The target is a PhoU domain-containing protein.

Target sequence: MSTVNHTISDLERIGDYSKNIMEYAQKLKEQGTTFSEIALKETMVMESLIGQLYEKIEIAYTETSETALEAAYDIEENIDIVTETMAQNHVERLNEGVCKLDVGSEFLAMTSDSERVADHLINMGKVIRLYS

Starting minibinder sequence: LAEAALKFLKSFVRILKATFRRFAKAAGDDDDDDDKIEKFLDAVEDYRDAYDSDDDDDDDDDDVADAFADLLEAFDEVVSSLIKKLRKAAAAQ

Predicted structure:
Amino acid sequence: MSTVNHTISDLERIGDYSKNIMEYAQKLKEQGTTFSEIALKETMVMESLIGQLYEKIEIAYTETSETALEAAYDIEENIDIVTETMAQNHVERLNEGVCKLDVGSEFLAMTSDSERVADHLINMGKVIRLYS
Amino acid sequence: LAEAALKFLKSFVRILKATFRRFAKAAGDDDDDDDKIEKFLDAVEDYRDAYDSDDDDDDDDDDVADAFADLLEAFDEVVSSLIKKLRKAAAAQ
Repeated sequence: MSTVNHTISDLERIGDYSKNIMEYAQKLKEQGTTFSEIALKETMVMESLIGQLYEKIEIAYTETSETALEAAYDIEENIDIVTETMAQNHVERLNEGVCKLDVGSEFLAMTSDSERVADHLINMGKVIRLYS
Repeated sequence: LAEAALKFLKSFVRILKATFRRFAKAAGDDDDDDDKIEKFLDAVEDYRDAYDSDDDDDDDDDDVADAFADLLEAFDEVVSSLIKKLRKAAAAQ
């Protein structure tokens, strides 16, 4: 009941952020630009971590698995660290002139929205503890 | 970059379907949702195909933009349908 309503809220947010991320990627393609090689590698690391998080949350939901939920918390902790590192490295790239300001703003927006997705996925996963 | 973003959309649709199975199994007809999910997955492939051929000429730019619009429309339809069903299940409790 209120648990399902919180899950619906989390899903709506995740959907919005996922759509934003797709729109940022399309915008960069339309501009004929993309991230620097290093920023692309950072983005791929983040995508890999988010994919692992989705997998663990899906297992937690379908199997009511506390073990999968614990793994999800560990992944989310790594996502927090990577997010902070990406933000710090972005500032350094701007100071060195490696990244255009407009492309840099999409980088930060995608990084922030990805971290938001992870936060909401964890909130959803907490639901399974009500059944233990 | 575009491939990573497509994976985000696909992963979200998967978790949304899993959530629906867990909380709303008795609430709706799965046939309609399966059709919408298939349409979404087809739109993903159409976008990927348009994206891969974009480097050749100006006509491909219109095809990519059309495929992108179709992708977001299909995504919105799947998401809206499943969220409505989850709300019905919540109200029934």

All structures and binding effects described here are computed predictions, not measurements.

## Round 1: D55E

Binder Asp55, on helix 2, has no steady contact with the target. The model predicts that D55E leaves the interface about as strong as before. Glu55 also makes no lasting contact, so the extra methylene probably has nothing to act on. The starting sequence remains the working design.

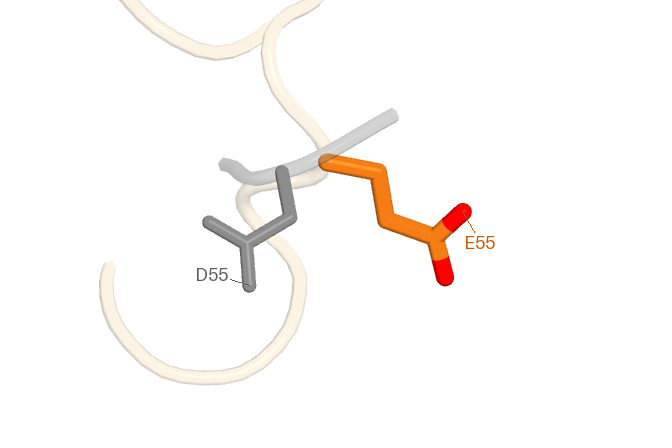
D55E, with the old side chain in gray and the new one in orange; target residues are blue in close-ups, but none is near enough to draw here. These views use one predicted model apiece and draw its polar contacts as dashes; the text counts only contacts that most of the models share.

## Round 2: R22F

Binder Arg22, on helix 1, lies against target Tyr61 and Tyr131 and hydrogen-bonds to Thr64 and the Tyr61 backbone. For R22F, predicted binding to the target is higher.

Phe22 gives up the hydrogen bonds, keeps both tyrosines and adds target Ile128. Elsewhere, binder Phe23 gains target Thr7, and binder Phe8 loses target Ser114. This aromatic and aliphatic patch likely suits a nonpolar ring better than a charged group that is costly to pull out of water. R22F enters the working design.

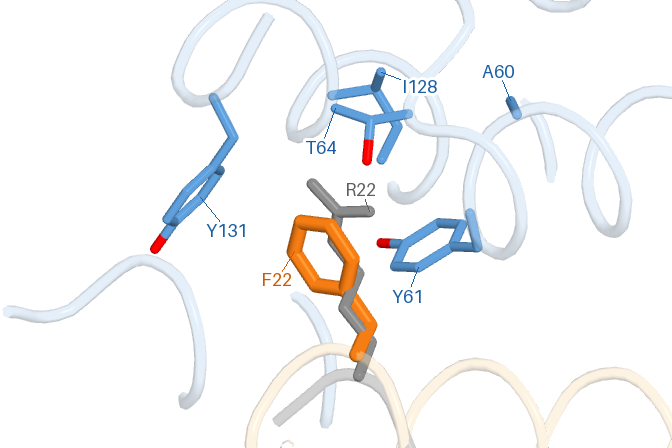
R22F among target Ala60, Tyr61, Thr64, Ile128 and Tyr131.

## Round 3: D55E

Binder Asp55, still without a steady target contact, becomes glutamate in the Phe22 background. The modelled interaction keeps roughly the strength of the working design. Glu55 finds no partner, and a new contact between binder Thr19 and target Met124 brings no evident benefit. Asp55 stays.

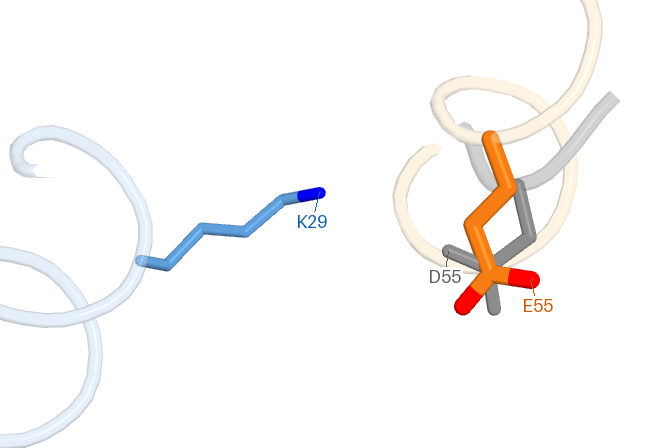
D55E with target Lys29.

## Round 4: L6I/L9A

Binder Leu6 and Leu9, on helix 1, both touch target Met22, and Leu9 also meets target Ser18. The L6I/L9A variant is predicted to bind more loosely than the working design.

Ile6 has no steady contact, and Ala9 retains only Met22. Binder Tyr47 loses target Met22 and binder Ile83 loses target Ile8, while binder Phe75 moves from target Lys19 to Met22 and binder Leu72 picks up Lys19. Poorer filling around Met22 and Ser18 is a plausible cause, though the substitutions cannot be judged separately. Both leucines stay.

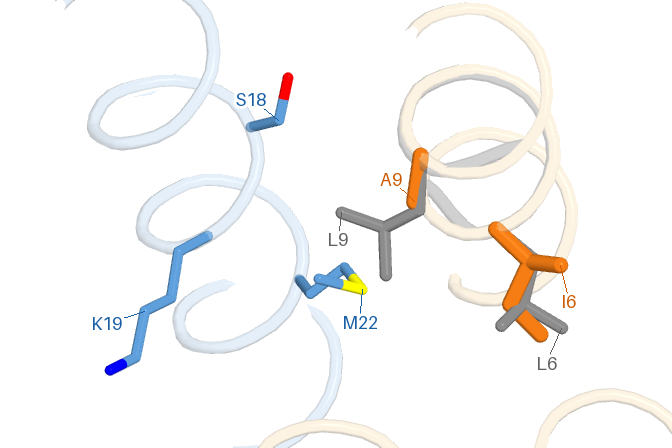
L6I/L9A beside target Ser18, Lys19 and Met22.

## Round 5: A5I/S11I

On helix 1, binder Ala5 sits against target Ile21 and Met22, and binder Ser11 against target Tyr54. A5I/S11I: a far worse binder, by prediction.

The isoleucines reach the same partners as the residues they replace. Around them, binder Leu1 loses target Phe35, and binder Leu6 and Tyr47 lose target Met22, although binder Phe8 and Phe75 gain target Tyr54 and Gly15, respectively. Branched bulk at one or both sites may wedge the helix out of its close fit. Neither substitution is kept.

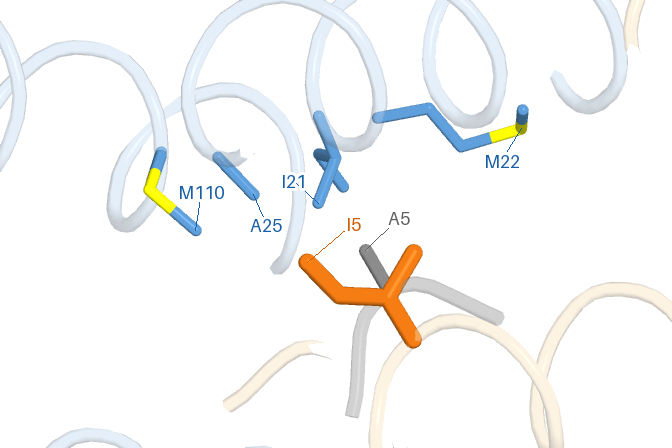
A5I with target Ile21, Met22, Ala25 and Met110.

## Round 6: F75Y

Binder Phe75, on helix 3, rests against target Lys19. The model says F75Y leaves the strength of the interface essentially intact. Tyr75 keeps Lys19, touches target Gly15 and hydrogen-bonds to its backbone, and binder Leu72 also reaches Lys19. The new bond may only repay the cost of taking the hydroxyl out of water. Phe75 stays.

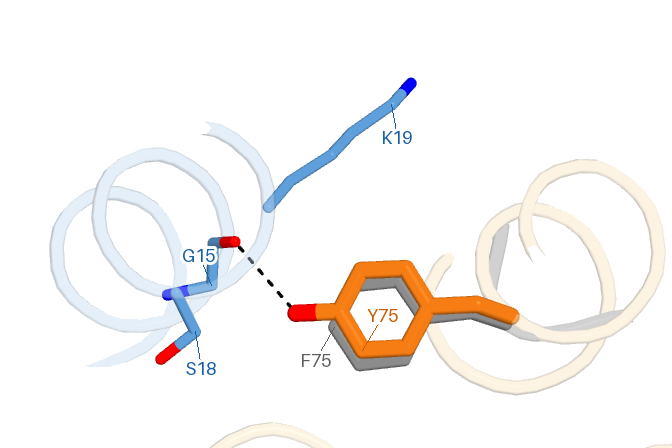
F75Y near target Gly15, Ser18 and Lys19.

## Round 7: K7R

Binder Lys7, on helix 1, only grazes target Glu47. For K7R, computed binding is steady. Arg7 forms a salt bridge with Glu47, and binder Thr19 gains target Met124. Water competes well for charged groups, which may explain why the bridge adds so little. The working design keeps Lys7.

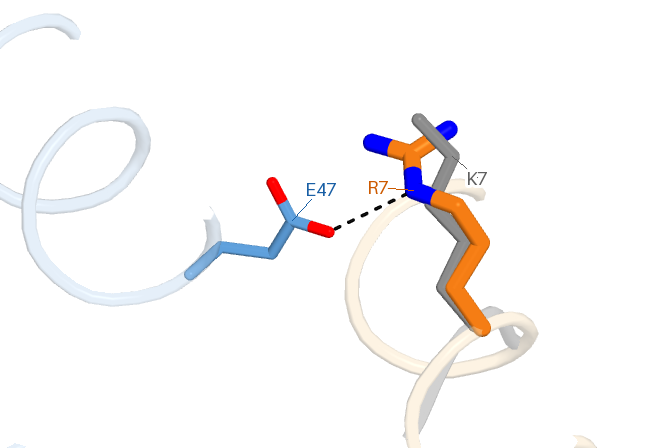
K7R with target Glu47.

## Round 8: Y51F

Binder Tyr51, on helix 2, lies along target Lys29. The predicted interaction of the Y51F variant loses strength against the working design. Phe51 still touches Lys29 and nothing else shifts, so the contacts do not explain why the hydroxyl matters. Tyr51 stays.

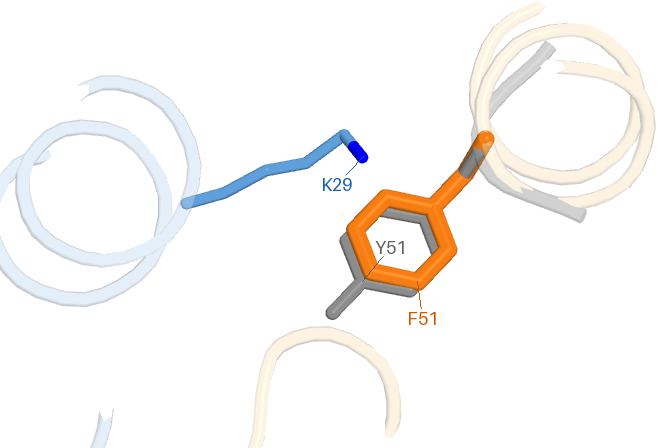
Y51F beside target Lys29.

## Round 9: Y47A

Binder Tyr47, on helix 2, touches target Met22 and hydrogen-bonds to target Gln26. The Y47A variant is expected to be a looser binder than the working design.

Ala47 makes neither contact. Binder Leu1 also loses target Met110, and binder Phe68 loses target Glu23. A methyl group is probably too short to span the gap that the ring and hydroxyl fill. Tyr47 is retained.

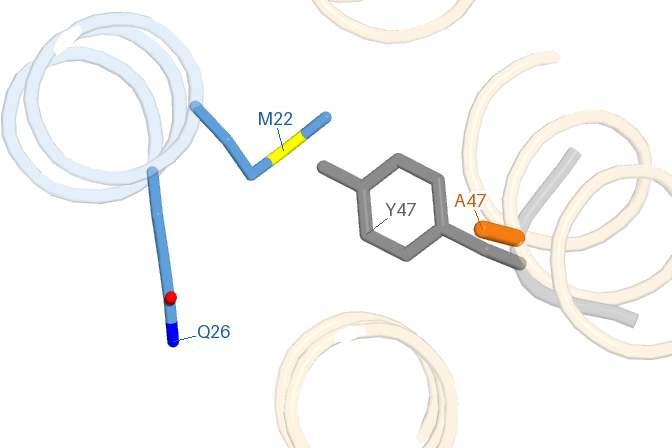
Y47A with target Met22 and Gln26.

## Round 10: I15L/A18I

On helix 1, binder Ile15 contacts target Tyr54, Ile57, Glu58 and Met124, while binder Ala18 scarcely reaches target Glu58 and Thr62. I15L/A18I: a better binder in the model.

Leu15 keeps only Tyr54 and Met124, but Ile18 now sits firmly against Glu58 and Thr62, and binder Phe23 gains target Thr3. The larger residue at binder position 18 may fill space that alanine leaves open, though neither substitution is tested alone. Both enter the working design.

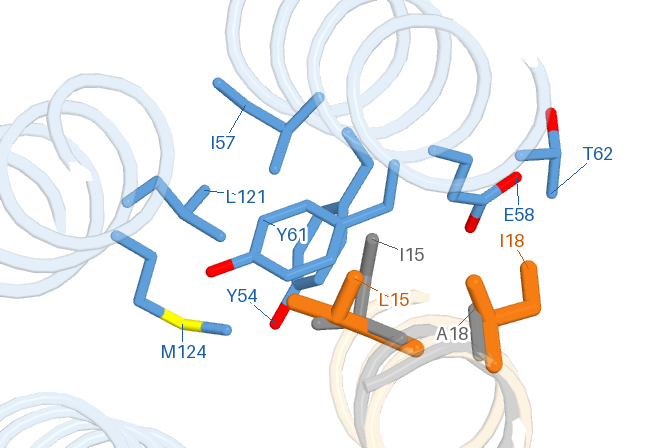
I15L/A18I among target Tyr54, Ile57, Glu58, Tyr61, Thr62, Leu121 and Met124.

## Round 11: F8Y

Binder Phe8, on helix 1, nestles among target Ile21, Glu47 and Ile50. The model predicts that F8Y strengthens the interface.

Tyr8 keeps those neighbors and extends to target Ser114, with which it forms a hydrogen bond. Binder Lys7 and Thr19 also gain contact with target Glu47 and Met124, respectively. The likely advantage is that the hydroxyl finds a polar partner in a largely nonpolar site without giving up the ring's packing. F8Y is carried forward.

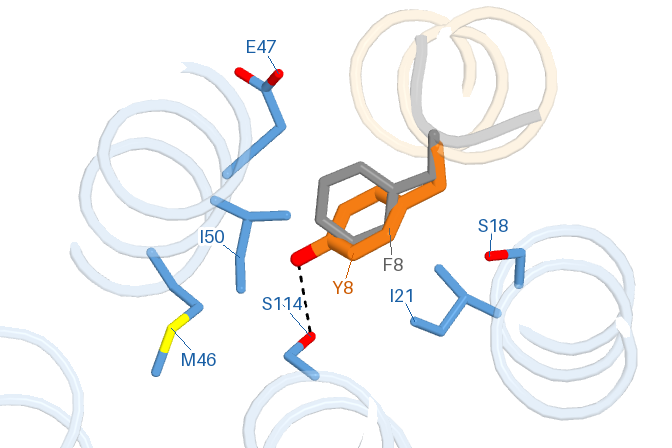
F8Y with target Ser18, Ile21, Met46, Glu47, Ile50 and Ser114.

## Round 12: I37V

Binder Ile37, on helix 2, makes no lasting contact with the target. For I37V, predicted binding is about the same. Val37 is likewise off the interface, and the binder appears to tolerate the missing carbon. Ile37 stays.

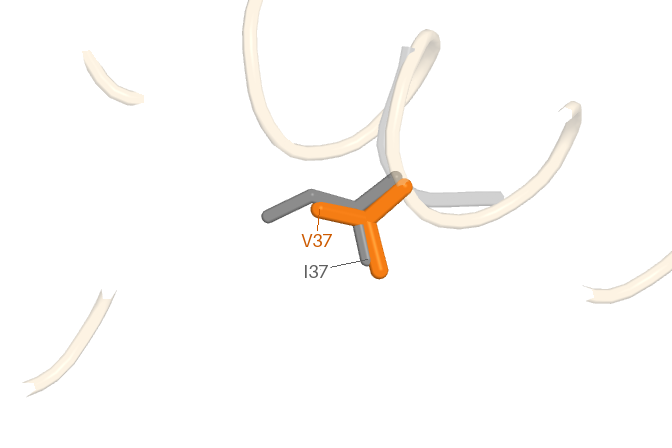
I37V, with no target residue near enough to draw.

## Round 13: F12G/R14K

On helix 1, binder Phe12 covers target Leu11, Ile14 and Gly15, and binder Arg14 lies against target Glu58 in a salt bridge. The modelled interaction of the F12G/R14K variant is weaker than that of the working design.

Lys14 preserves the bridge, while Gly12 merely brushes target Tyr54. Binder Ile83 loses target Leu11, though binder Leu15 gains target Leu11 and Ile57, and binder Leu9 gains target Lys19. The missing ring and glycine's poor helix propensity are plausible causes, but a contribution from R14K cannot be excluded. Neither is kept.

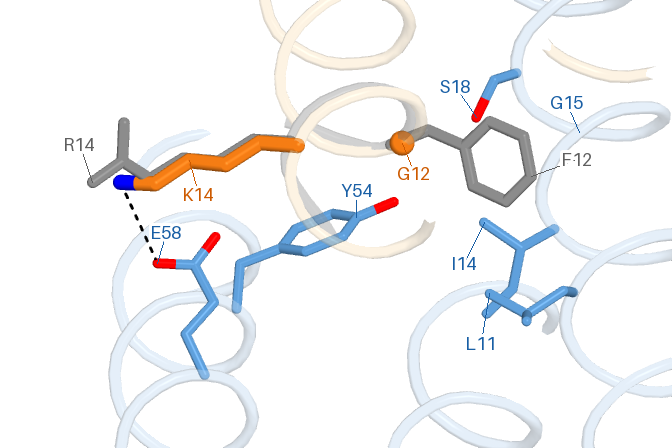
F12G/R14K with target Leu11, Ile14, Gly15, Ser18, Tyr54 and Glu58.

## Round 14: A4I/F23Y

Near opposite ends of helix 1, binder Ala4 touches target Glu47, and binder Phe23 touches target Val4, Thr7, Tyr61 and Tyr131. The A4I/F23Y variant is predicted to bind on par with the working design.

Ile4 adds target Thr43 and Met44. Tyr23 keeps Val4 and Thr7 and hydrogen-bonds to the latter, but leaves both target tyrosines. Gains and losses may cancel, or each substitution may be neutral. The working design is unchanged.

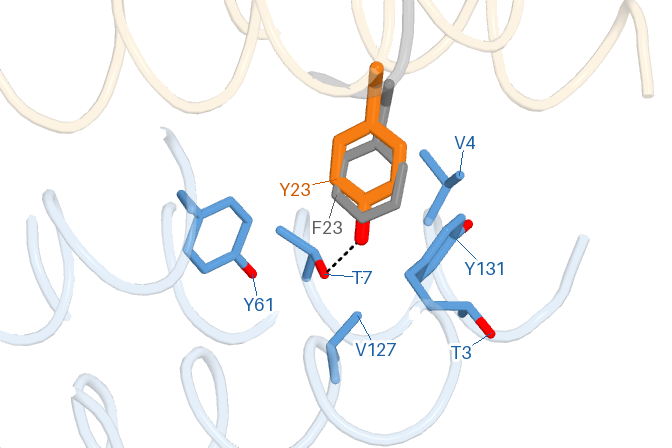
F23Y among target Thr3, Val4, Thr7, Tyr61, Val127 and Tyr131.

## Round 15: Y47R/I83S

Binder Tyr47 contacts target Met22 and hydrogen-bonds to Gln26, while binder Ile83, on helix 3, leans on target Ile8 and Leu11. Y47R/I83S: a far worse binder, as computed.

The model cannot place this variant reliably on the target, so its contacts are unknown. Replacing packing side chains with charged or small polar ones plausibly undermines separate parts of the interface at once. Round 9 suggests that losing Tyr47 contributes, but the share due to I83S is unresolved. Both are discarded.

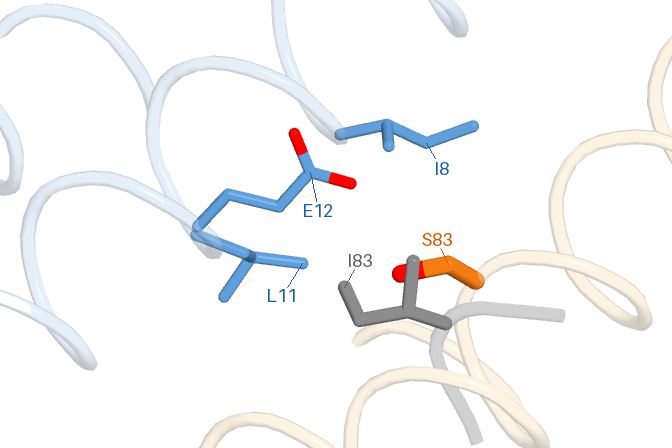
I83S with target Ile8, Leu11 and Glu12.

## Round 16: D55E

Binder Asp55 has no steady target contact in the current working design either. The model says D55E leaves interface strength much as it is. Glu55 again engages nothing, which suggests that the length of this acidic side chain matters little. Asp55 stays.

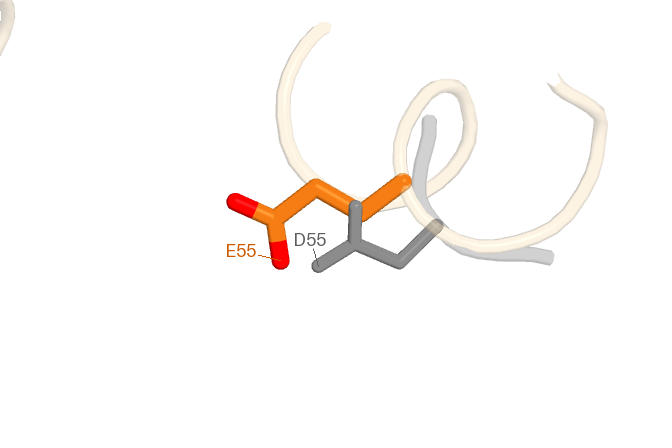
D55E, with no target residue close enough to show.

## Final design

The best design carries F8Y/I15L/A18I/R22F. It is predicted to bind far better than the starting design, and its interface is modelled with confidence.

Final sequence: LAEAALKYLKSFVRLLKITFRFFAKAAGDDDDDDDKIEKFLDAVEDYRDAYDSDDDDDDDDDDVADAFADLLEAFDEVVSSLIKKLRKAAAAQ

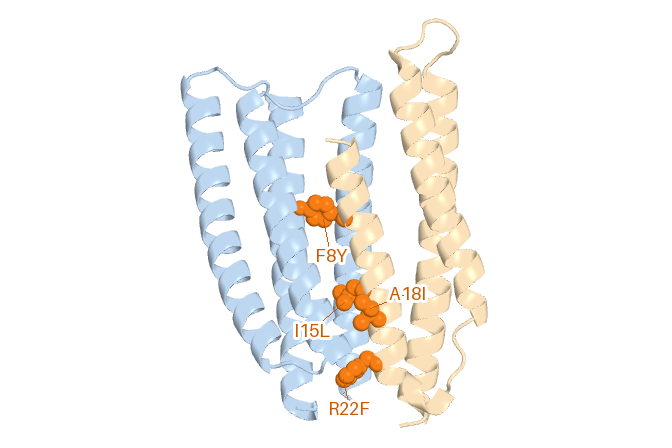
The whole final complex, with the target in pale blue, the binder in pale orange and side chains that differ from the start as orange spheres.

## What the target wants from a binder

The predictions favor a largely nonpolar face on binder helix 1, with side chains sized to each site. They prefer tyrosine at position 8, reaching target Ser114, and phenylalanine at 22, against target Tyr61, Ile128 and Tyr131. Binder Leu15 and Ile18 are favored as a pair along target Tyr54, Glu58, Thr62 and Met124. Paired substitutions also support keeping binder Leu6 and Leu9 around target Met22, Phe12 over target Leu11, Ile14 and Gly15, and small residues at binder positions 5 and 11.

On helix 2, the predictions favor Tyr47 against target Met22 and Gln26, and Tyr51 against target Lys29. Helix 3 contributes nonpolar contact from Ile83 to target Ile8 and Leu11. Binder Asp54, Asp76 and Arg87 form modelled salt bridges with target Lys29, Lys19 and Glu12, respectively, though their value is untested.

The predictions argue against enlarging binder positions 5 and 11 together, and against trading large interface residues for alanine, glycine or serine. Extra polar bonds are no guarantee of a gain, since those made by binder Arg7, Tyr75 and Tyr23 (alongside Ile4) leave predicted binding level. Conservative substitutions at binder positions 37 and 55, off the interface, offer no predicted benefit.